# Fitting a minibinder to an AP2/ERF domain-containing protein

How can a helical binder cover exposed aromatic rings while also satisfying the hydroxyls and positive charges around them? That is the problem at this site on an AP2/ERF domain-containing protein, where strands and a neighbouring loop mix greasy and polar side chains.

The target sequence is MKSRKNLTRFTYETTAFQGWRLSLSRSGTTFTKYFSDKKYGSERKALKAAEAALKELKELVENSRKVNGKLSKTTTNKAKKLLKDV

The starting 92-residue binder is NNYTPRERRIIRTHRKTATLMRHFYRDLGNPELLRRWQAIDRKFRRLTSKSGKFDREKLQVIKRELLALAEAARAAGADEELVAAFEEQAAQ

All structures and binding effects here are computed, not measured. Each variant is made from the working design, the best binder so far, and compared with it. Residues belong to the binder unless marked as the target's.

## Helix 4 beside the target loop

Could you say whether p.Gln89Met is a favourable change for binding?

It is predicted to be neutral, so Gln89 stays. On helix 4, glutamine grazes target Thr15, while methionine grazes target Ala16. One marginal contact seems to replace another.

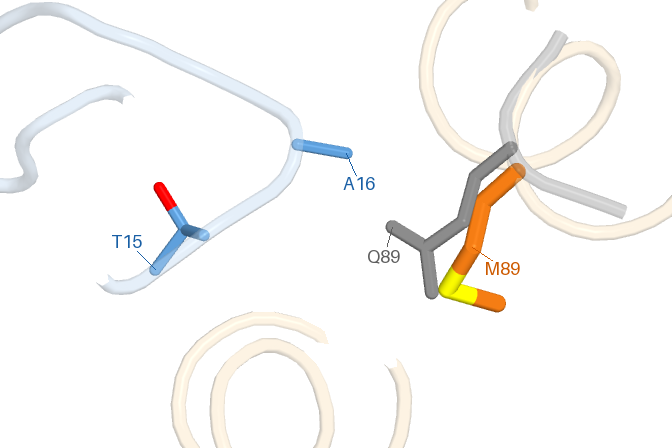
The p.Gln89Met swap, with the old side chain in gray, the new one in orange and target Thr15 and Ala16 in blue. These views use one predicted model apiece and draw its polar contacts as dashes; the text goes by what most predictions agree on, which may be fewer bonds.

Should p.Gln89Asn be considered a gain-of-binding variant?

No, it loses predicted binding and is dropped. Asparagine keeps the amide on a shorter stalk, but the binder can no longer be placed reliably. Glutamine's faint contact with target Thr15 hardly explains this.

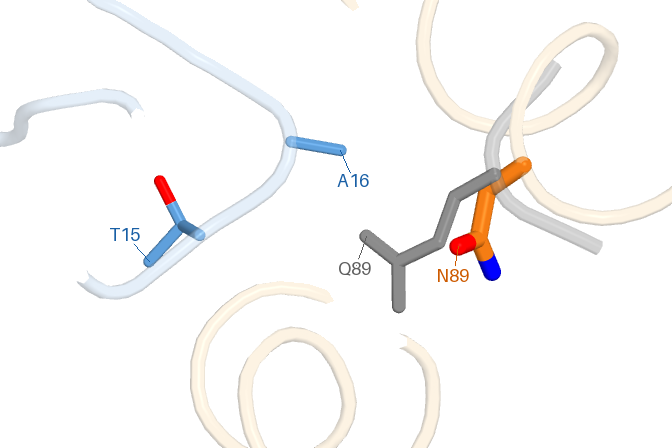
The p.Gln89Asn swap with target Thr15 and Ala16.

## Helix 1 and the target's aromatic face

How does p.Asp27Trp stack up against the working design?

It falls far behind in predicted binding. Asp27, on helix 1, forms a salt bridge with target Arg21, rests against target Thr32 and hydrogen-bonds to target Tyr34. Tryptophan yields no dependable complex, plausibly because it removes the charge and crowds a polar spot. Aspartate stays.

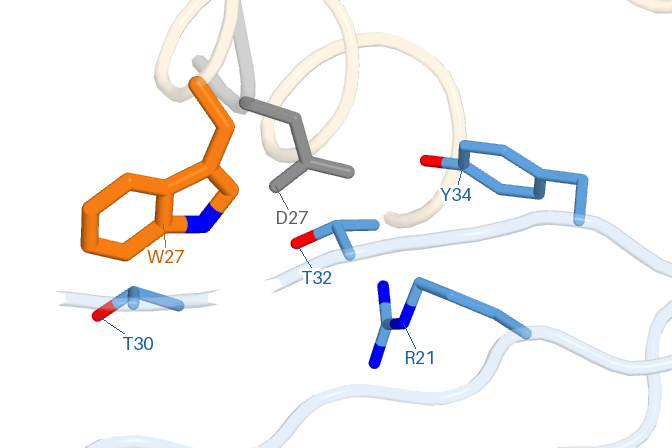
The p.Asp27Trp swap with target Arg21, Thr30, Thr32 and Tyr34.

How is the favourability of binding affected by p.Leu20Gln, p.Asp79Asn and p.Gln92His?

It goes down in the prediction, and none is kept. Leu20, on helix 1, nestles against target Phe10, Tyr12 and Phe17, whereas glutamine holds only the first. In the loops, position 79 remains a glancing contact and position 92 has no lasting one. Glu81 and Leu82 gain contacts, but Lys16 loses target Tyr12 and His23 loses target Phe10. A polar amide among aromatic rings is a likely cost, though it is not tested alone.

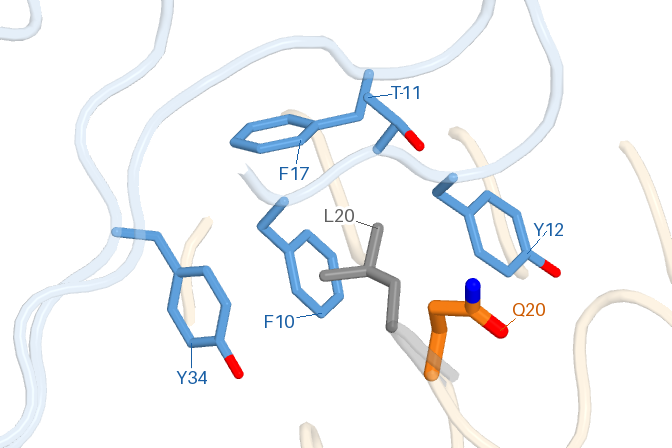
The p.Leu20Gln swap with target Phe10, Thr11, Tyr12, Phe17 and Tyr34.

Suppose p.His23Asp, p.Asp27Thr and p.Glu81Thr are swapped in. Is that an upgrade?

No, it is a predicted downgrade and is set aside. His23 leans on target Phe10 and Arg21. Asp23 instead takes over the salt bridge to that arginine, while Thr27 merely brushes target Thr32. On helix 4, position 81 trades a hydrogen bond to target Ser36 for packing against target Phe17 and Tyr34. The binder shifts, and the relocated salt bridge and new contacts apparently fail to repay what is lost.

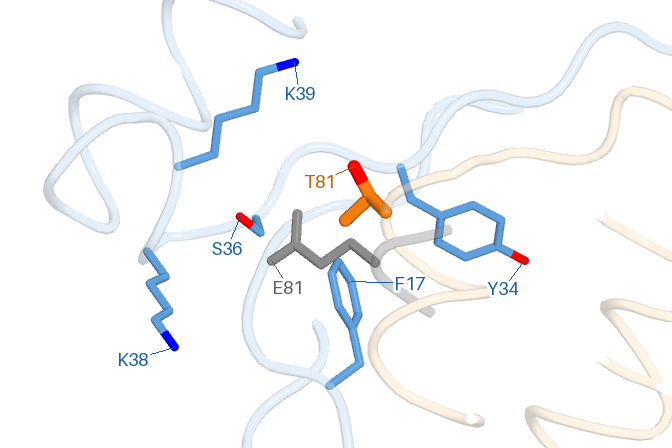
The p.Glu81Thr swap with target Phe17, Tyr34, Ser36, Lys38 and Lys39.

Is p.Phe24Leu a favourable change?

No, it is predicted to be strongly unfavourable, so Phe24 stays. This helix 1 residue makes a backbone hydrogen bond with target Tyr34, and with leucine no trustworthy arrangement emerges. Leucine has the same backbone, so the ring's shape may help seat the helix.

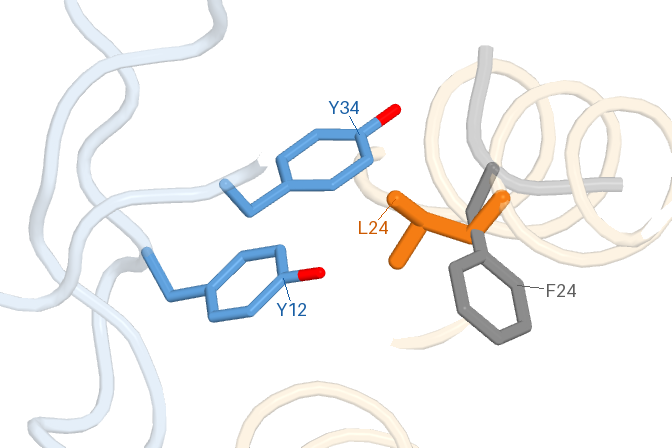
The p.Phe24Leu swap with target Tyr12 and Tyr34.

Do p.Leu20Tyr, p.Glu81Asp and p.Gln89Leu make a gain-of-binding variant?

No, predicted binding drops sharply, and all three are discarded. The new contacts are too uncertain to read. Tyrosine may be too large for Leu20's place among the target's rings, or aspartate too short to reach target Ser36, but the loss cannot be assigned to any one of the three swaps.

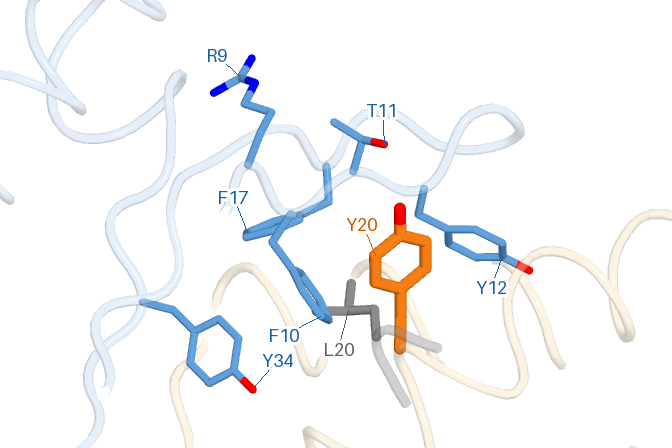
The p.Leu20Tyr swap with target Arg9, Phe10, Thr11, Tyr12, Phe17 and Tyr34.

## Along helices 1 and 4

How does the variant with p.Lys16Gly, p.Thr17Ser and p.Leu82Val compare with the working design?

It comes out ahead in predicted binding, and all three swaps carry forward. On helix 1, Lys16 and Thr17 lie against target Tyr12, with Lys16 adding a backbone hydrogen bond. Their smaller replacements only skim that ring. On helix 4, Val82 keeps leucine's contacts with target Phe17 and Tyr34.

Elsewhere, Phe24 now presses on target Tyr34, Asp79 forms a salt bridge with target Lys33, and Glu81 meets target Lys39. Trimming bulk may let the binder settle toward the strands, though the credit belongs to the set.

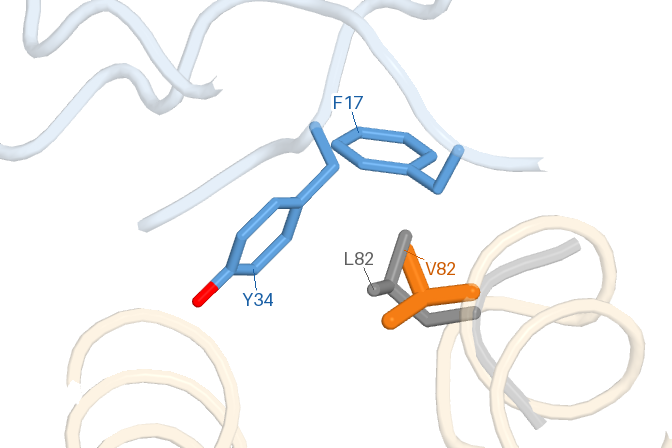
The p.Leu82Val swap with target Phe17 and Tyr34.

What does p.Ala84Glu do to the favourability of binding?

The computed favourability goes up, and Glu84 joins the working design. Neither side chain at this helix 4 position steadily touches the target, so the effect looks indirect. Glu81 gains a salt bridge with target Lys39 and exchanges its hydrogen bond to target Ser36 for packing, while Asp79 settles against target Lys33. Extra negative charge may suit this lysine-rich stretch of the target.

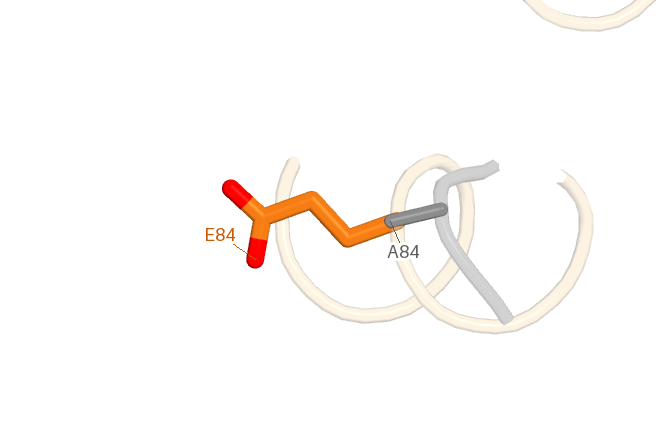
The p.Ala84Glu swap, with no target residue near enough to draw.

Would swapping in p.Gly16Tyr, p.Thr19Ile and p.Glu88Trp be an upgrade?

No, it is a modelled downgrade and is not kept. Tyr16 now rests on target Thr14 and Trp88 on target Ala16, where their predecessors make only light contact. Ile19, on helix 1, still grazes target Phe10 but no longer target Tyr12. The added packing does not explain the loss.

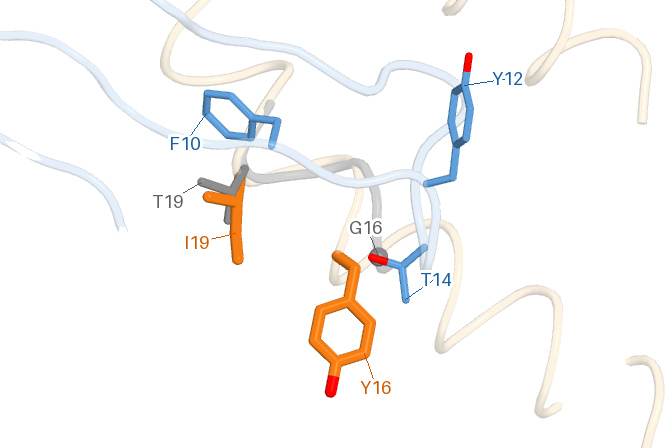
The p.Gly16Tyr and p.Thr19Ile swaps with target Phe10, Tyr12 and Thr14.

Are p.Gly16Ala, p.Phe24Tyr and p.Ala85Leu favourable together?

No, they are predicted to be very unfavourable and are dropped. In the working design, Gly16 skims the target loop, Phe24 engages target Tyr34, and Ala85 on helix 4 fits against target Ala16 and Phe17. All three grow, and no reliable complex results. Crowding is a reasonable guess, but its source is unresolved.

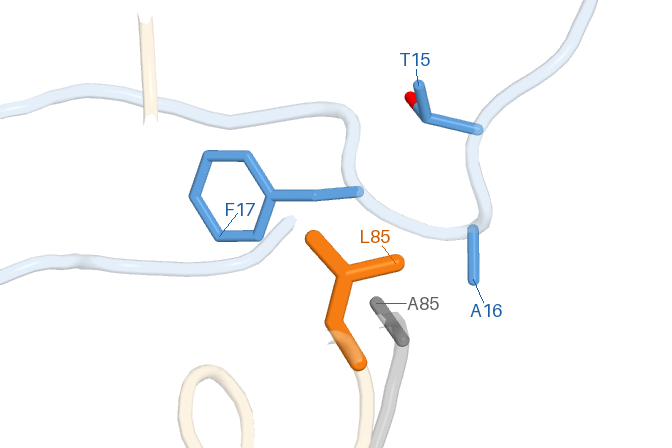
The p.Ala85Leu swap with target Thr15, Ala16 and Phe17.

Should the combination of p.Leu66Phe, p.Glu88Lys and p.Gln89Leu count as a gain of binding?

Yes, it gains predicted binding and becomes the working design. Leu89 sits against target Ala16, a nonpolar match that replaces glutamine's faint touch on target Thr15. Lys88 gives up glutamate's light contacts, and position 66 on helix 3 stays off the interface.

On helix 1, Thr13 moves from target Thr14 to target Thr15 and Ala16, and Ser17 hydrogen-bonds to the backbone of target Ala16. Phe24 and Asp27 lose their hydrogen bonds to target Tyr34. A closer fit to the loop may outweigh those losses. Leu89 cannot take sole credit, and it also appears in an earlier losing set.

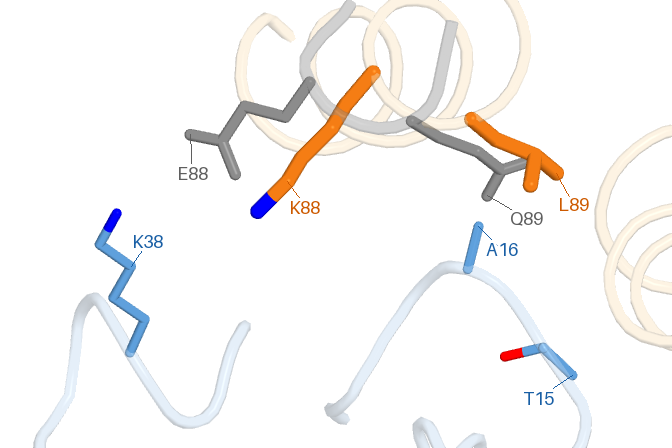
The p.Gln89Leu and p.Glu88Lys swaps with target Thr15, Ala16 and Lys38.

## The rim of the interface and the scaffold behind it

Where does the variant with p.Thr13Ser, p.His14Gln and p.Glu87Ile stand against the working design?

It falls behind in predicted binding and is left out. Thr13 fits against target Thr15 and Ala16, while serine, one methyl smaller, only brushes the loop. Positions 14 and 87 make no lasting contact before or after. Lys88 also ends up near target Lys38, so both looser packing and charge repulsion may contribute.

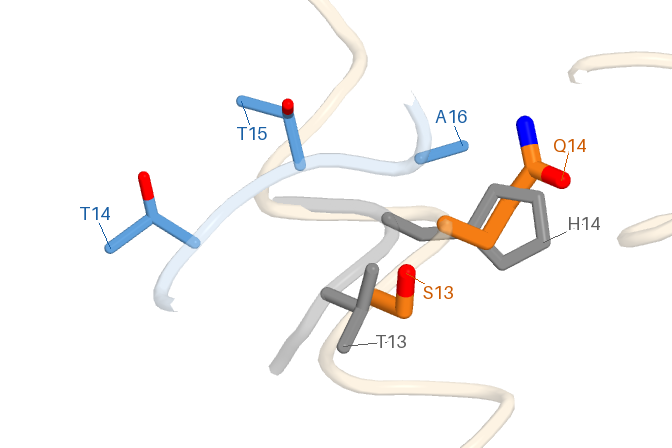
The p.Thr13Ser and p.His14Gln swaps with target Thr14, Thr15 and Ala16.

How does the favourability of binding respond to p.Thr13Ser, p.Ile62Val and p.Lys63Met?

It falls steeply in the prediction, and none is kept. Ser13 gives up threonine's packing and just reaches target Thr14, while Ser17 loses its packing against target Thr15. Positions 62 and 63 on helix 3 have no steady target contact, so any effect of theirs probably acts through the binder's fold.

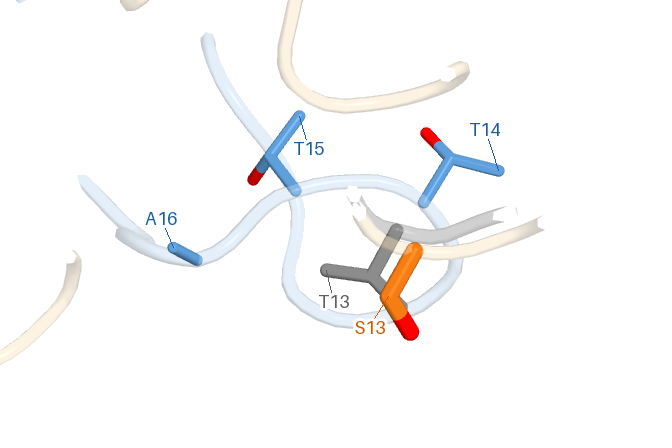
The p.Thr13Ser swap with target Thr14, Thr15 and Ala16.

Suppose p.Asp79Gly goes in alone. Is that an upgrade?

No, it is a large predicted downgrade, so Asp79 stays. In the working design this loop residue lies against target Tyr34, and glycine loses that contact. Glycine may also loosen the loop leading into helix 4, and it removes a negative charge near a positive surface.

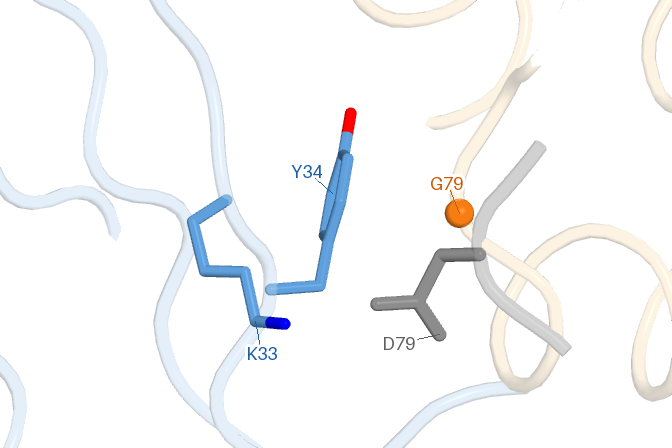
The p.Asp79Gly swap with target Lys33 and Tyr34.

Could you say whether p.Tyr3Pro, p.Thr13Ser and p.Gln38Glu favour binding?

No, they are predicted to harm it greatly and are not adopted. Ser13 hydrogen-bonds to target Thr14 in place of threonine's packing against target Thr15 and Ala16, and Lys88 again approaches target Lys38. Position 3 in a loop and position 38 on helix 2 stay off the interface. Every variant with Ser13 loses, which suggests that the methyl matters, although the swap never appears alone.

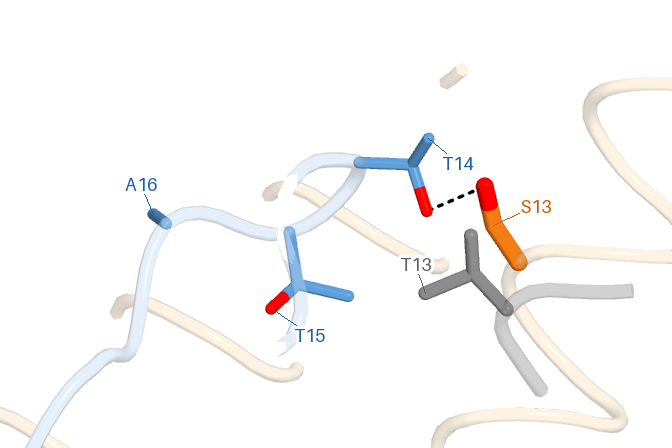
The p.Thr13Ser swap with target Thr14, Thr15 and Ala16.

## The whole interface

The best design carries p.Lys16Gly, p.Thr17Ser, p.Leu66Phe, p.Leu82Val, p.Ala84Glu, p.Glu88Lys and p.Gln89Leu. It is predicted to bind far better than the start, and its interface is modelled with confidence.

Its sequence is NNYTPRERRIIRTHRGSATLMRHFYRDLGNPELLRRWQAIDRKFRRLTSKSGKFDREKLQVIKREFLALAEAARAAGADEEVVEAFEKLAAQ

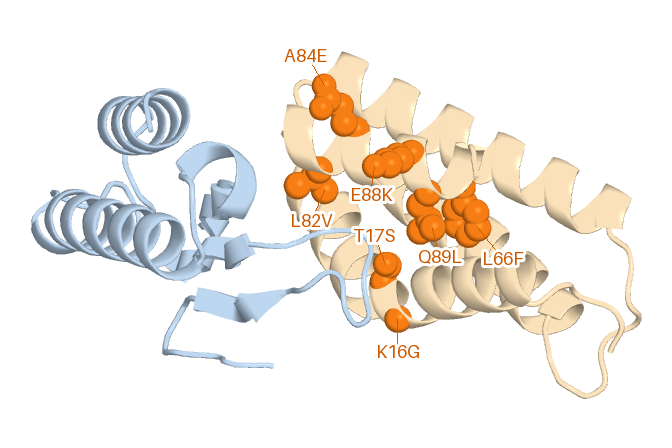
The final complex, with the target in pale blue, the binder in pale orange and side chains that differ from the start as orange spheres.

What does this target want from a binder?

The predictions favour a nonpolar core of Leu20, Phe24 and Val82 over the patch formed by target Phe10, Phe17 and Tyr34. Acidic residues border it, with Asp27 paired to target Arg21, Asp79 against target Tyr34 and Glu81 hydrogen-bonded to target Ser36 in the final model. Glu84 appears to help without touching. Along target Thr15 and Ala16, they favour compact Thr13, Ser17 and Ala85, with nonpolar Leu89 alongside.

Single swaps give the firmest warnings: avoid leucine at 24, tryptophan at 27, glycine at 79 and asparagine at 89. Combined swaps argue more tentatively against polar or larger residues at 20, serine at 13 and added bulk at 16 or 85.